An antibody Fv against a CoA-binding protein

An arginine on one helix of the target, a CoA-binding protein, lay among the aromatic side chains of the starting antibody Fv. Around it were a tyrosine, a phenylalanine, a lysine and an acidic loop. All structures and binding effects here were computed, not measured.

Target sequence: MSIDEKTIREFLDKKNVIAVIGVSSDPEKYGNRVFFDLLKGGYKTYAVHKDGGKINNHERYTSIKNLPEKPDVVDIVVPPNITENIVKECKDLGIEKIWMQPGSESQKAIDYCNKNNMKTLYGVCIMVEKER

Starting design: VH: DVQLQESGPSLVKPSQTLSLTCSVTGDSVSSDFWSWIRKFPGNRLEYMGYVDLDGNAYYNPSLKSRISITRDTSKNQYYLDLNSVTTEDTATYYCANFFLDYWGQGTLVTVSA VL: DIVLTQSPATLSVTPGNSVSLSCRASQSVDFHVHWYQQKSHESPRLLIKYSSSLMSGIPSRFRGRGRGTRFRLSINSVETEDFGMYFCQQLDKRPSTFGGGTKLEIK

This is the structural model for those sequences.
Amino acid sequence: MSIDEKTIREFLDKKNVIAVIGVSSDPEKYGNRVFFDLLKGGYKTYAVHKDGGKINNHERYTSIKNLPEKPDVVDIVVPPNITENIVKECKDLGIEKIWMQPGSESQKAIDYCNKNNMKTLYGVCIMVEKER
Amino acid sequence: DVQLQESGPSLVKPSQTLSLTCSVTGDSVSSDFWSWIRKFPGNRLEYMGYVDLDGNAYYNPSLKSRISITRDTSKNQYYLDLNSVTTEDTATYYCANFFLDYWGQGTLVTVSA
Amino acid sequence: DIVLTQSPATLSVTPGNSVSLSCRASQSVDFHVHWYQQKSHESPRLLIKYSSSLMSGIPSRFRGRGRGTRFRLSINSVETEDFGMYFCQQLDKRPSTFGGGTKLEIK
């Protein structure tokens, strides 16, 4: 388990801007639930999904680079093979905090992040950890 | 902290409409998704449906012709209406938030002639 | 609808011993299973989200695991406060459904 309480607290600092990758427009999907849970928790949060558009009056950006500001934390809620591409994009954008939600973890992505001095969290749900 | 409280009749006659209110305190009903769940005699739980942030309702298909879930943001309440009830609708009814980490105390509704 | 089958229906245990409760889905629900405890005259209490994520305030003796169709809730060194009903819920396929429950009781 890569879980380190200090690292969790750093990722969940209320000043951090969080981008959630994989925010479906379907309110029953995990990525949608994560996005709205973070908003309810008081985090400045952006939704990213290739389809773009709006969900409940929130913009859904098509990519991380299209966000109006650089996020401090990228929270990944996509299949593992897509996660592998997202972490490369994060490196190119200088984003150093990567949280892979349950079901989104890839050992290749974790190894890539470690090699490039990017901090990772995985194996724990951001919605649960923000309530601790 | 969020608190939910069910209110409504404890006895309803067959063929009538069962109407329940959930009063929410500690949070705005417009800031979360809100659910109705019921527990039948014998400990069987059924997820009945929920209302989302825009007030759109989503129902268990087994109930879709009979169920309505609505809300009133000015009263900070949301509601369950279940039409054409039978004795098989006798259950303890719970309101809860979307993630089901906050539940009301539950209210037993008996459907009997 | 996804059927969740919980077994055993009743599990009798002496405090201090460990138990494992089973929840099996009729088709894959990936990791989208929650676990609840319900004691007599109380509302359900959420223990675990998404197969393995332990809720704040729940003792670490509770652990969840599983993916696909087979899920387990383990309780190490059962305490007297743990007796009651346990339910699993899947949230992957509409409509969301619950298992029939396992009653954990004192031996």

Residues are numbered sequentially along each chain, without an antibody numbering scheme. Each variant was made from the running best and compared with it.

The first variant, heavy-chain D27Q and F98W with light-chain H32W, came out far behind in the prediction. It had no reliable pose, so only the old contacts could be read. Heavy-chain D27 had formed a salt bridge with target K40, which neutral glutamine cannot make. Heavy-chain F98 had rested on target E28 and R33, and light-chain H32 on target Y30, where tryptophans may have been too bulky.

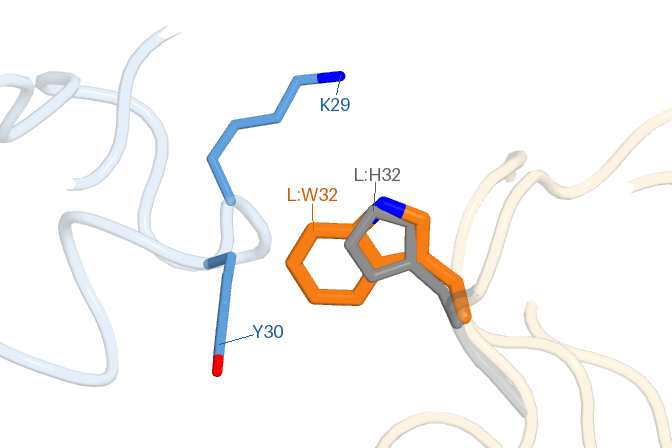
Light-chain H32W, laid onto the earlier pose near target K29 and Y30, with the old side chain gray, the new one orange and the target blue. Here and below, any dashes link polar atoms that lie close in one sampled model; the description keeps to bonds found in a majority of the models.

With heavy-chain F33W, Y50D and D54A, computed binding went down sharply, and the pose was again uncertain. Heavy-chain F33 had lain against target P27, while heavy-chain Y50 and D54 had hydrogen-bonded to target E28 and N56, respectively. Aspartate beside E28 would bring like charges together, and alanine's side chain cannot hydrogen-bond, but no mutation could be blamed individually.

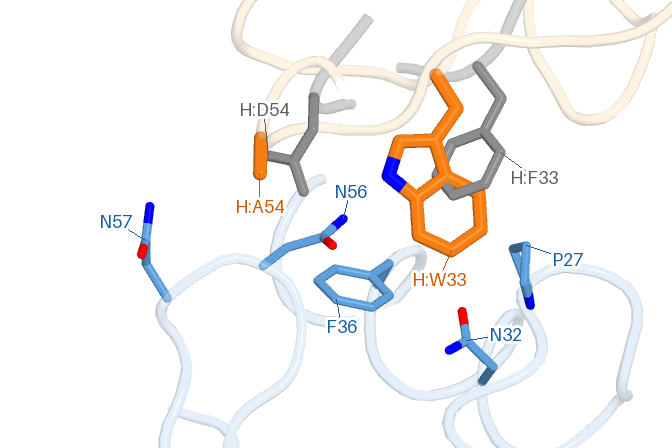
Heavy-chain F33W and D54A near target P27, F36 and N56.

Light-chain F31L and S53F scored far below the running best, with no dependable placement on the target. Light-chain F31 had covered target Y30, P102 and G103, a surface suited to a flat ring. Leucine may have covered it less well, or phenylalanine may have crowded target V128, where the small serine had sat.

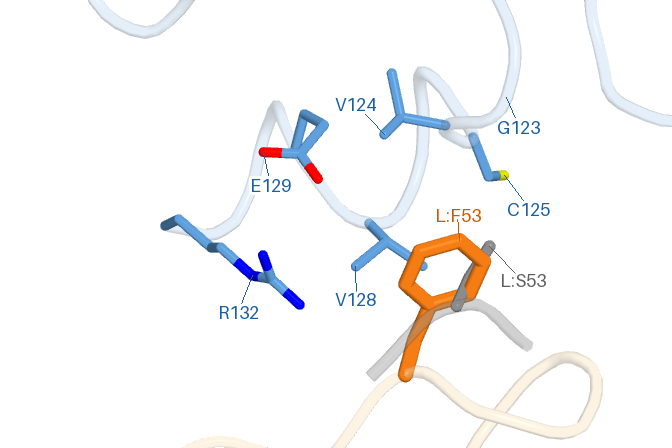
Light-chain S53F near target C125, V128 and R132.

Predicted binding was weaker for heavy-chain F99Y with light-chain F31R, Y50F and S53N. No pose could be trusted. Light-chain Y50F removed the hydroxyl that probably made the hydrogen bond to target R33, and F31R replaced the ring on target Y30 with a flexible cation. The other mutations added polar groups where the binder had met target M127 and V128, both hydrophobic.

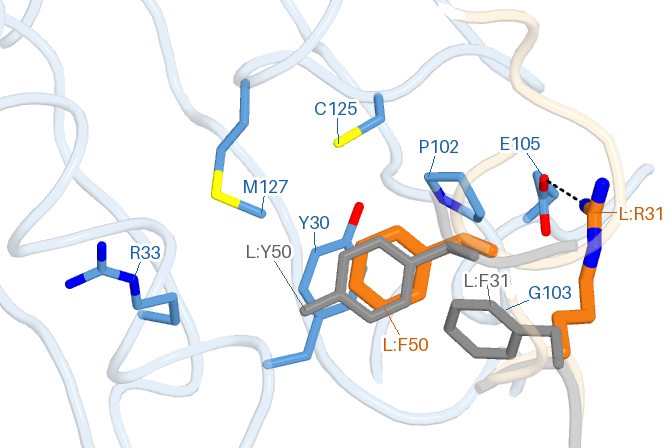
Light-chain Y50F and F31R near target Y30, R33, P102 and M127.

Heavy-chain S31G and Y50G, combined with light-chain Y50D and L54I, were predicted to be very harmful. The model found no convincing pose. Both tyrosines were gone, the heavy-chain one from target E28 and the light-chain one from target Y30, R33 and M127. That loss seemed the likelier cause, since heavy-chain S31 had only grazed target K40 and light-chain L54 had bonded to target R132 through its backbone.

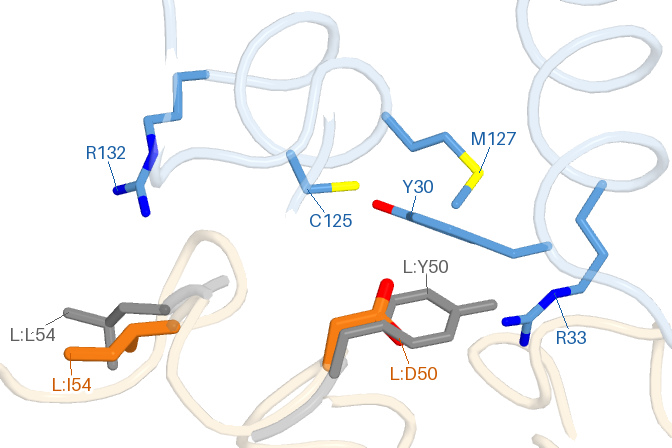
Light-chain Y50D and L54I near target Y30, R33, M127 and R132.

Heavy-chain D32W with light-chain R94K came out ahead in the prediction. Heavy-chain position 32, in CDR-H1, traded a salt bridge with target K40 for packing against target F36 and K40. A tryptophan can cover both an aromatic ring and a lysine's hydrocarbon stem, which may outweigh an exposed charge pair. Nearby, heavy-chain S31 gained a hydrogen bond to K40 and heavy-chain F33 reached F36. Light-chain K94 kept the salt bridge to target D26 but lost the one to E28. Both mutations were carried forward.

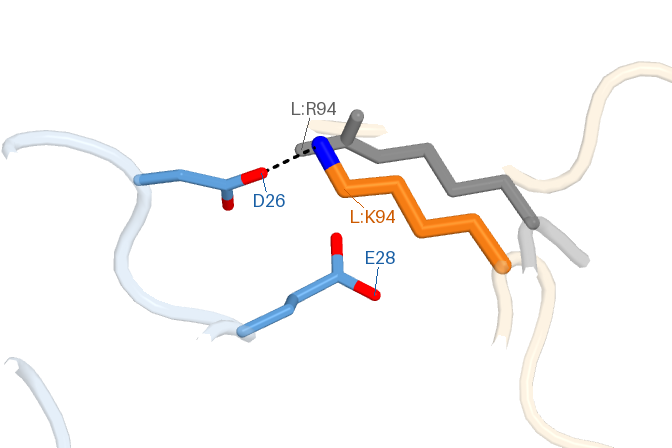
Light-chain R94K near target D26 and E28.

Next came heavy-chain S30T and W32D with light-chain K94R, and computed binding fell a long way. The earlier salt bridges returned, but heavy-chain residues 32 and 33 no longer packed on target F36, and heavy-chain S31 lost its hydrogen bond. Neither serine nor threonine at heavy-chain position 30 made steady contact. Since this variant largely undid the previous one, it suggested that covering F36 was worth more than the restored bridges.

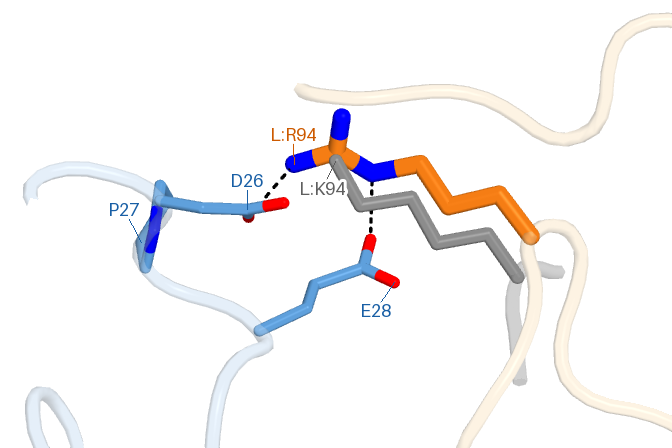
Light-chain K94R near target D26, P27 and E28.

Heavy-chain F33W with light-chain K49W and L91E gave stronger predicted binding. Light-chain L91, in CDR-L3, had scarcely reached target R33, whereas glutamate formed a salt bridge with it. At light-chain framework position 49, lysine on target V128 gave way to tryptophan on target M127, a good hydrophobic match. Heavy-chain W33 kept the contacts with target P27 and F36 using a larger ring. All three entered the running best, though their shares of the gain were unknown. F33W had also been in the second variant, whose loss now looked more attributable to its companions.

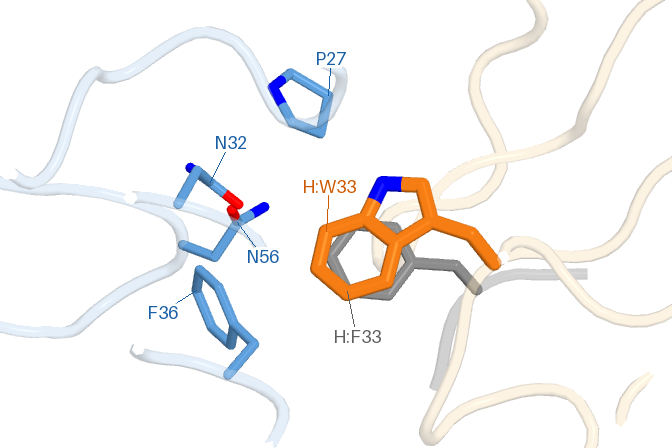
Heavy-chain F33W near target P27, N32, F36 and N56.

The pairing of heavy-chain L53A and light-chain S53G scored well below the running best. Heavy-chain L53, in CDR-H2, had spanned target F36 and N56, but alanine reached only N56. The hydrogen bonds from heavy-chain D54 to target N56 and heavy-chain S31 to target K40 also disappeared. Light-chain position 53 was marginal to the interface before and after, so uncovering F36 was the more plausible cause.

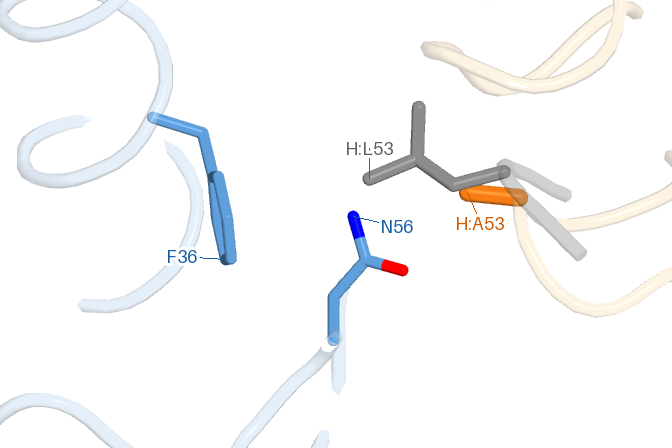
Heavy-chain L53A near target F36 and N56.

Heavy-chain S31D, Y58L and D101N with light-chain K94R were predicted to be helpful, though the contacts did not explain why. Heavy-chain D31 lost serine's hydrogen bond to target K40, position 58 still only brushed target E28, and position 101 had no steady contact. Light-chain R94 bridged to target D26 and E28, as lysine by then also did. All four were kept. Arginine's presence here supported the inference that losing heavy-chain W32 had caused the seventh variant's drop.

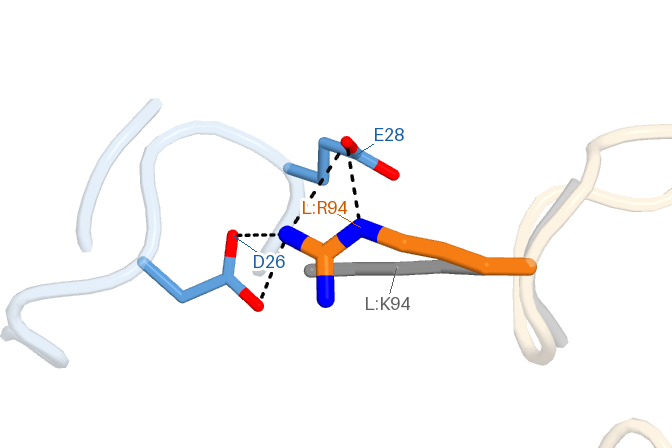
Light-chain K94R beside target D26 and E28.

Computed binding dropped steeply with heavy-chain D27E and F99I and light-chain L54Q. Heavy-chain E27 kept the salt bridge to target K40, and light-chain Q54 kept the backbone hydrogen bond to target R132. The clear loss was in CDR-H3, where F99 had lain across target R33, D37 and M127 and isoleucine held no lasting contact. The shorter, branched side chain probably could not replace a ring against arginine and methionine.

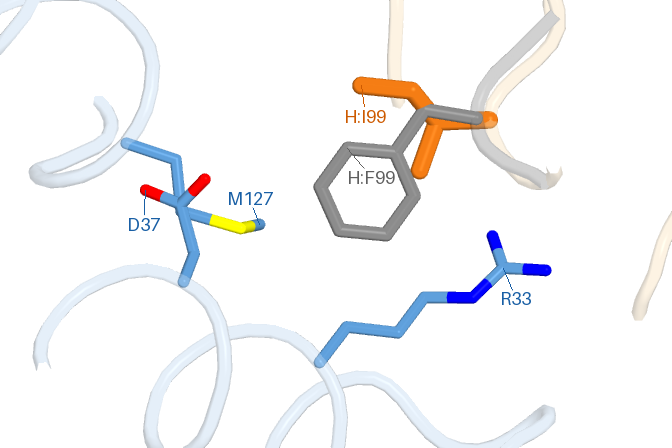
Heavy-chain F99I near target R33, D37 and M127.

Heavy-chain D27E and L53I with light-chain E91N and R94P finished far behind in the prediction. The pose was unresolved. The light-chain mutations removed the charges that had paired with target R33, D26 and E28, and proline may also have distorted CDR-L3. These seemed more serious than the conservative heavy-chain mutations, although isoleucine might have fitted target F36 less well than leucine.

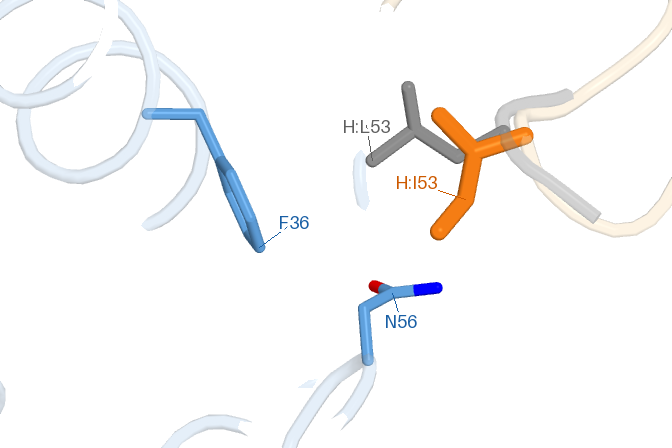
Heavy-chain L53I, laid onto the earlier pose near target F36 and N56.

Predicted binding was much weaker with heavy-chain L53I, D54L and F99L and light-chain Y50R. No credible pose emerged. Heavy-chain D54L removed a hydrogen-bonding partner for target N56, and F99L took away the ring on target R33 and M127. Light-chain Y50R put a positive charge where tyrosine had hydrogen-bonded to R33, so repulsion may have contributed.

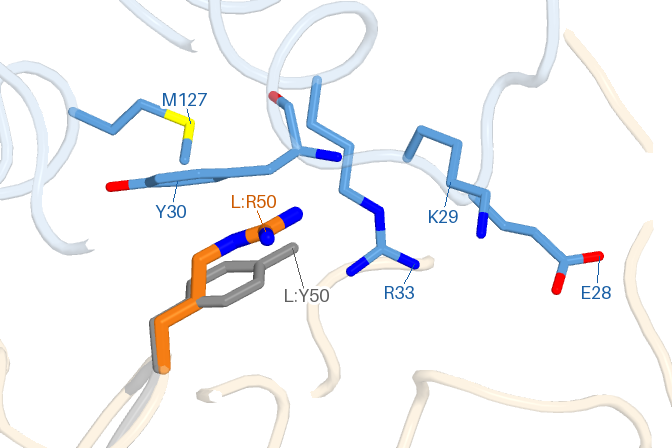
Light-chain Y50R, laid onto the earlier pose near target Y30, R33 and M127.

Heavy-chain L53V with light-chain L54M was predicted to do considerable harm. Methionine preserved the backbone hydrogen bond to target R132, and light-chain D92 gained a backbone hydrogen bond with target K29. Valine, however, lost target F36 and hardly touched N56. Together with the alanine result, this suggested that heavy-chain position 53 needed leucine's reach.

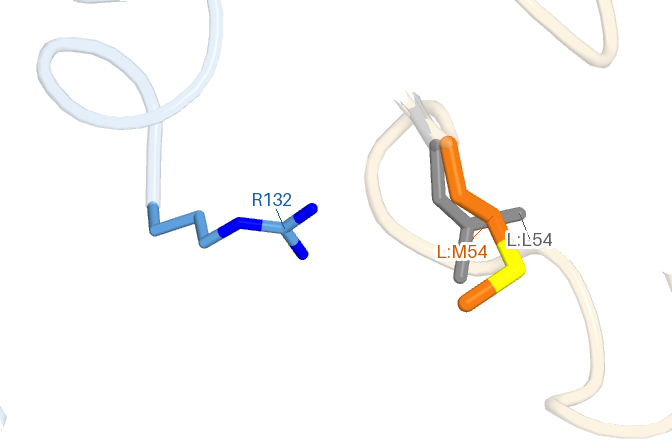
Light-chain L54M near target R132.

Heavy-chain F98I and F99L with light-chain F31T and Y50R scored far below the running best, and the complex could not be placed with confidence. Every mutation removed an aromatic ring. The heavy-chain pair had covered target P27, E28, R33, D37 and M127, and the light-chain pair had flanked target Y30. The combined loss of flat packing surface probably mattered, though no single ring was isolated.

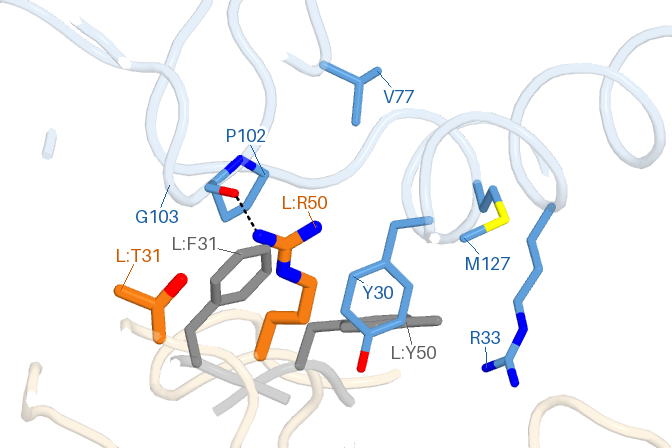
Light-chain Y50R and F31T near target Y30, R33, P102 and G103.

The best design overall was the tenth variant, which came out far ahead of the start in the prediction and had a confidently modelled interface. It carried heavy-chain S31D, D32W, F33W, Y58L and D101N and light-chain K49W and L91E, with light-chain position 94 back at arginine.

Final design: VH: DVQLQESGPSLVKPSQTLSLTCSVTGDSVSDWWWSWIRKFPGNRLEYMGYVDLDGNALYNPSLKSRISITRDTSKNQYYLDLNSVTTEDTATYYCANFFLNYWGQGTLVTVSA VL: DIVLTQSPATLSVTPGNSVSLSCRASQSVDFHVHWYQQKSHESPRLLIWYSSSLMSGIPSRFRGRGRGTRFRLSINSVETEDFGMYFCQQEDKRPSTFGGGTKLEIK

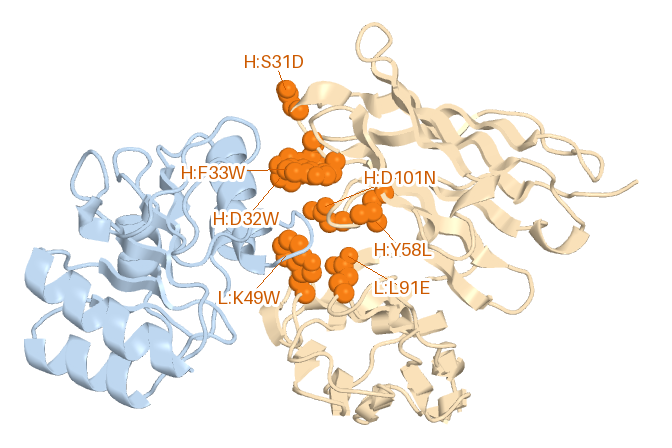
The whole final complex, with the target pale blue, the binder pale orange and side chains that differ from the start as orange spheres.

The predictions favored broad hydrophobic cover of target F36, by tryptophans at heavy-chain 32 and 33 and leucine at heavy-chain 53. They favored aromatic rings at heavy-chain 98 against target P27 and E28, at heavy-chain 99 and light-chain 49 against target M127, and at light-chain 31 and 50 against target Y30. Around these rings, they favored complementary polar groups: light-chain E91 and Y50 for target R33, a basic residue at light-chain 94 and heavy-chain Y50 for the acidic loop, heavy-chain D27 for target K40, and heavy-chain D54 for target N56.

The predictions argued against shortening heavy-chain L53, replacing interface rings with aliphatic side chains, placing like charges beside target R33 or E28, and giving up packing on F36 for a salt bridge. Because mutations always came in groups, each of these preferences remained an inference.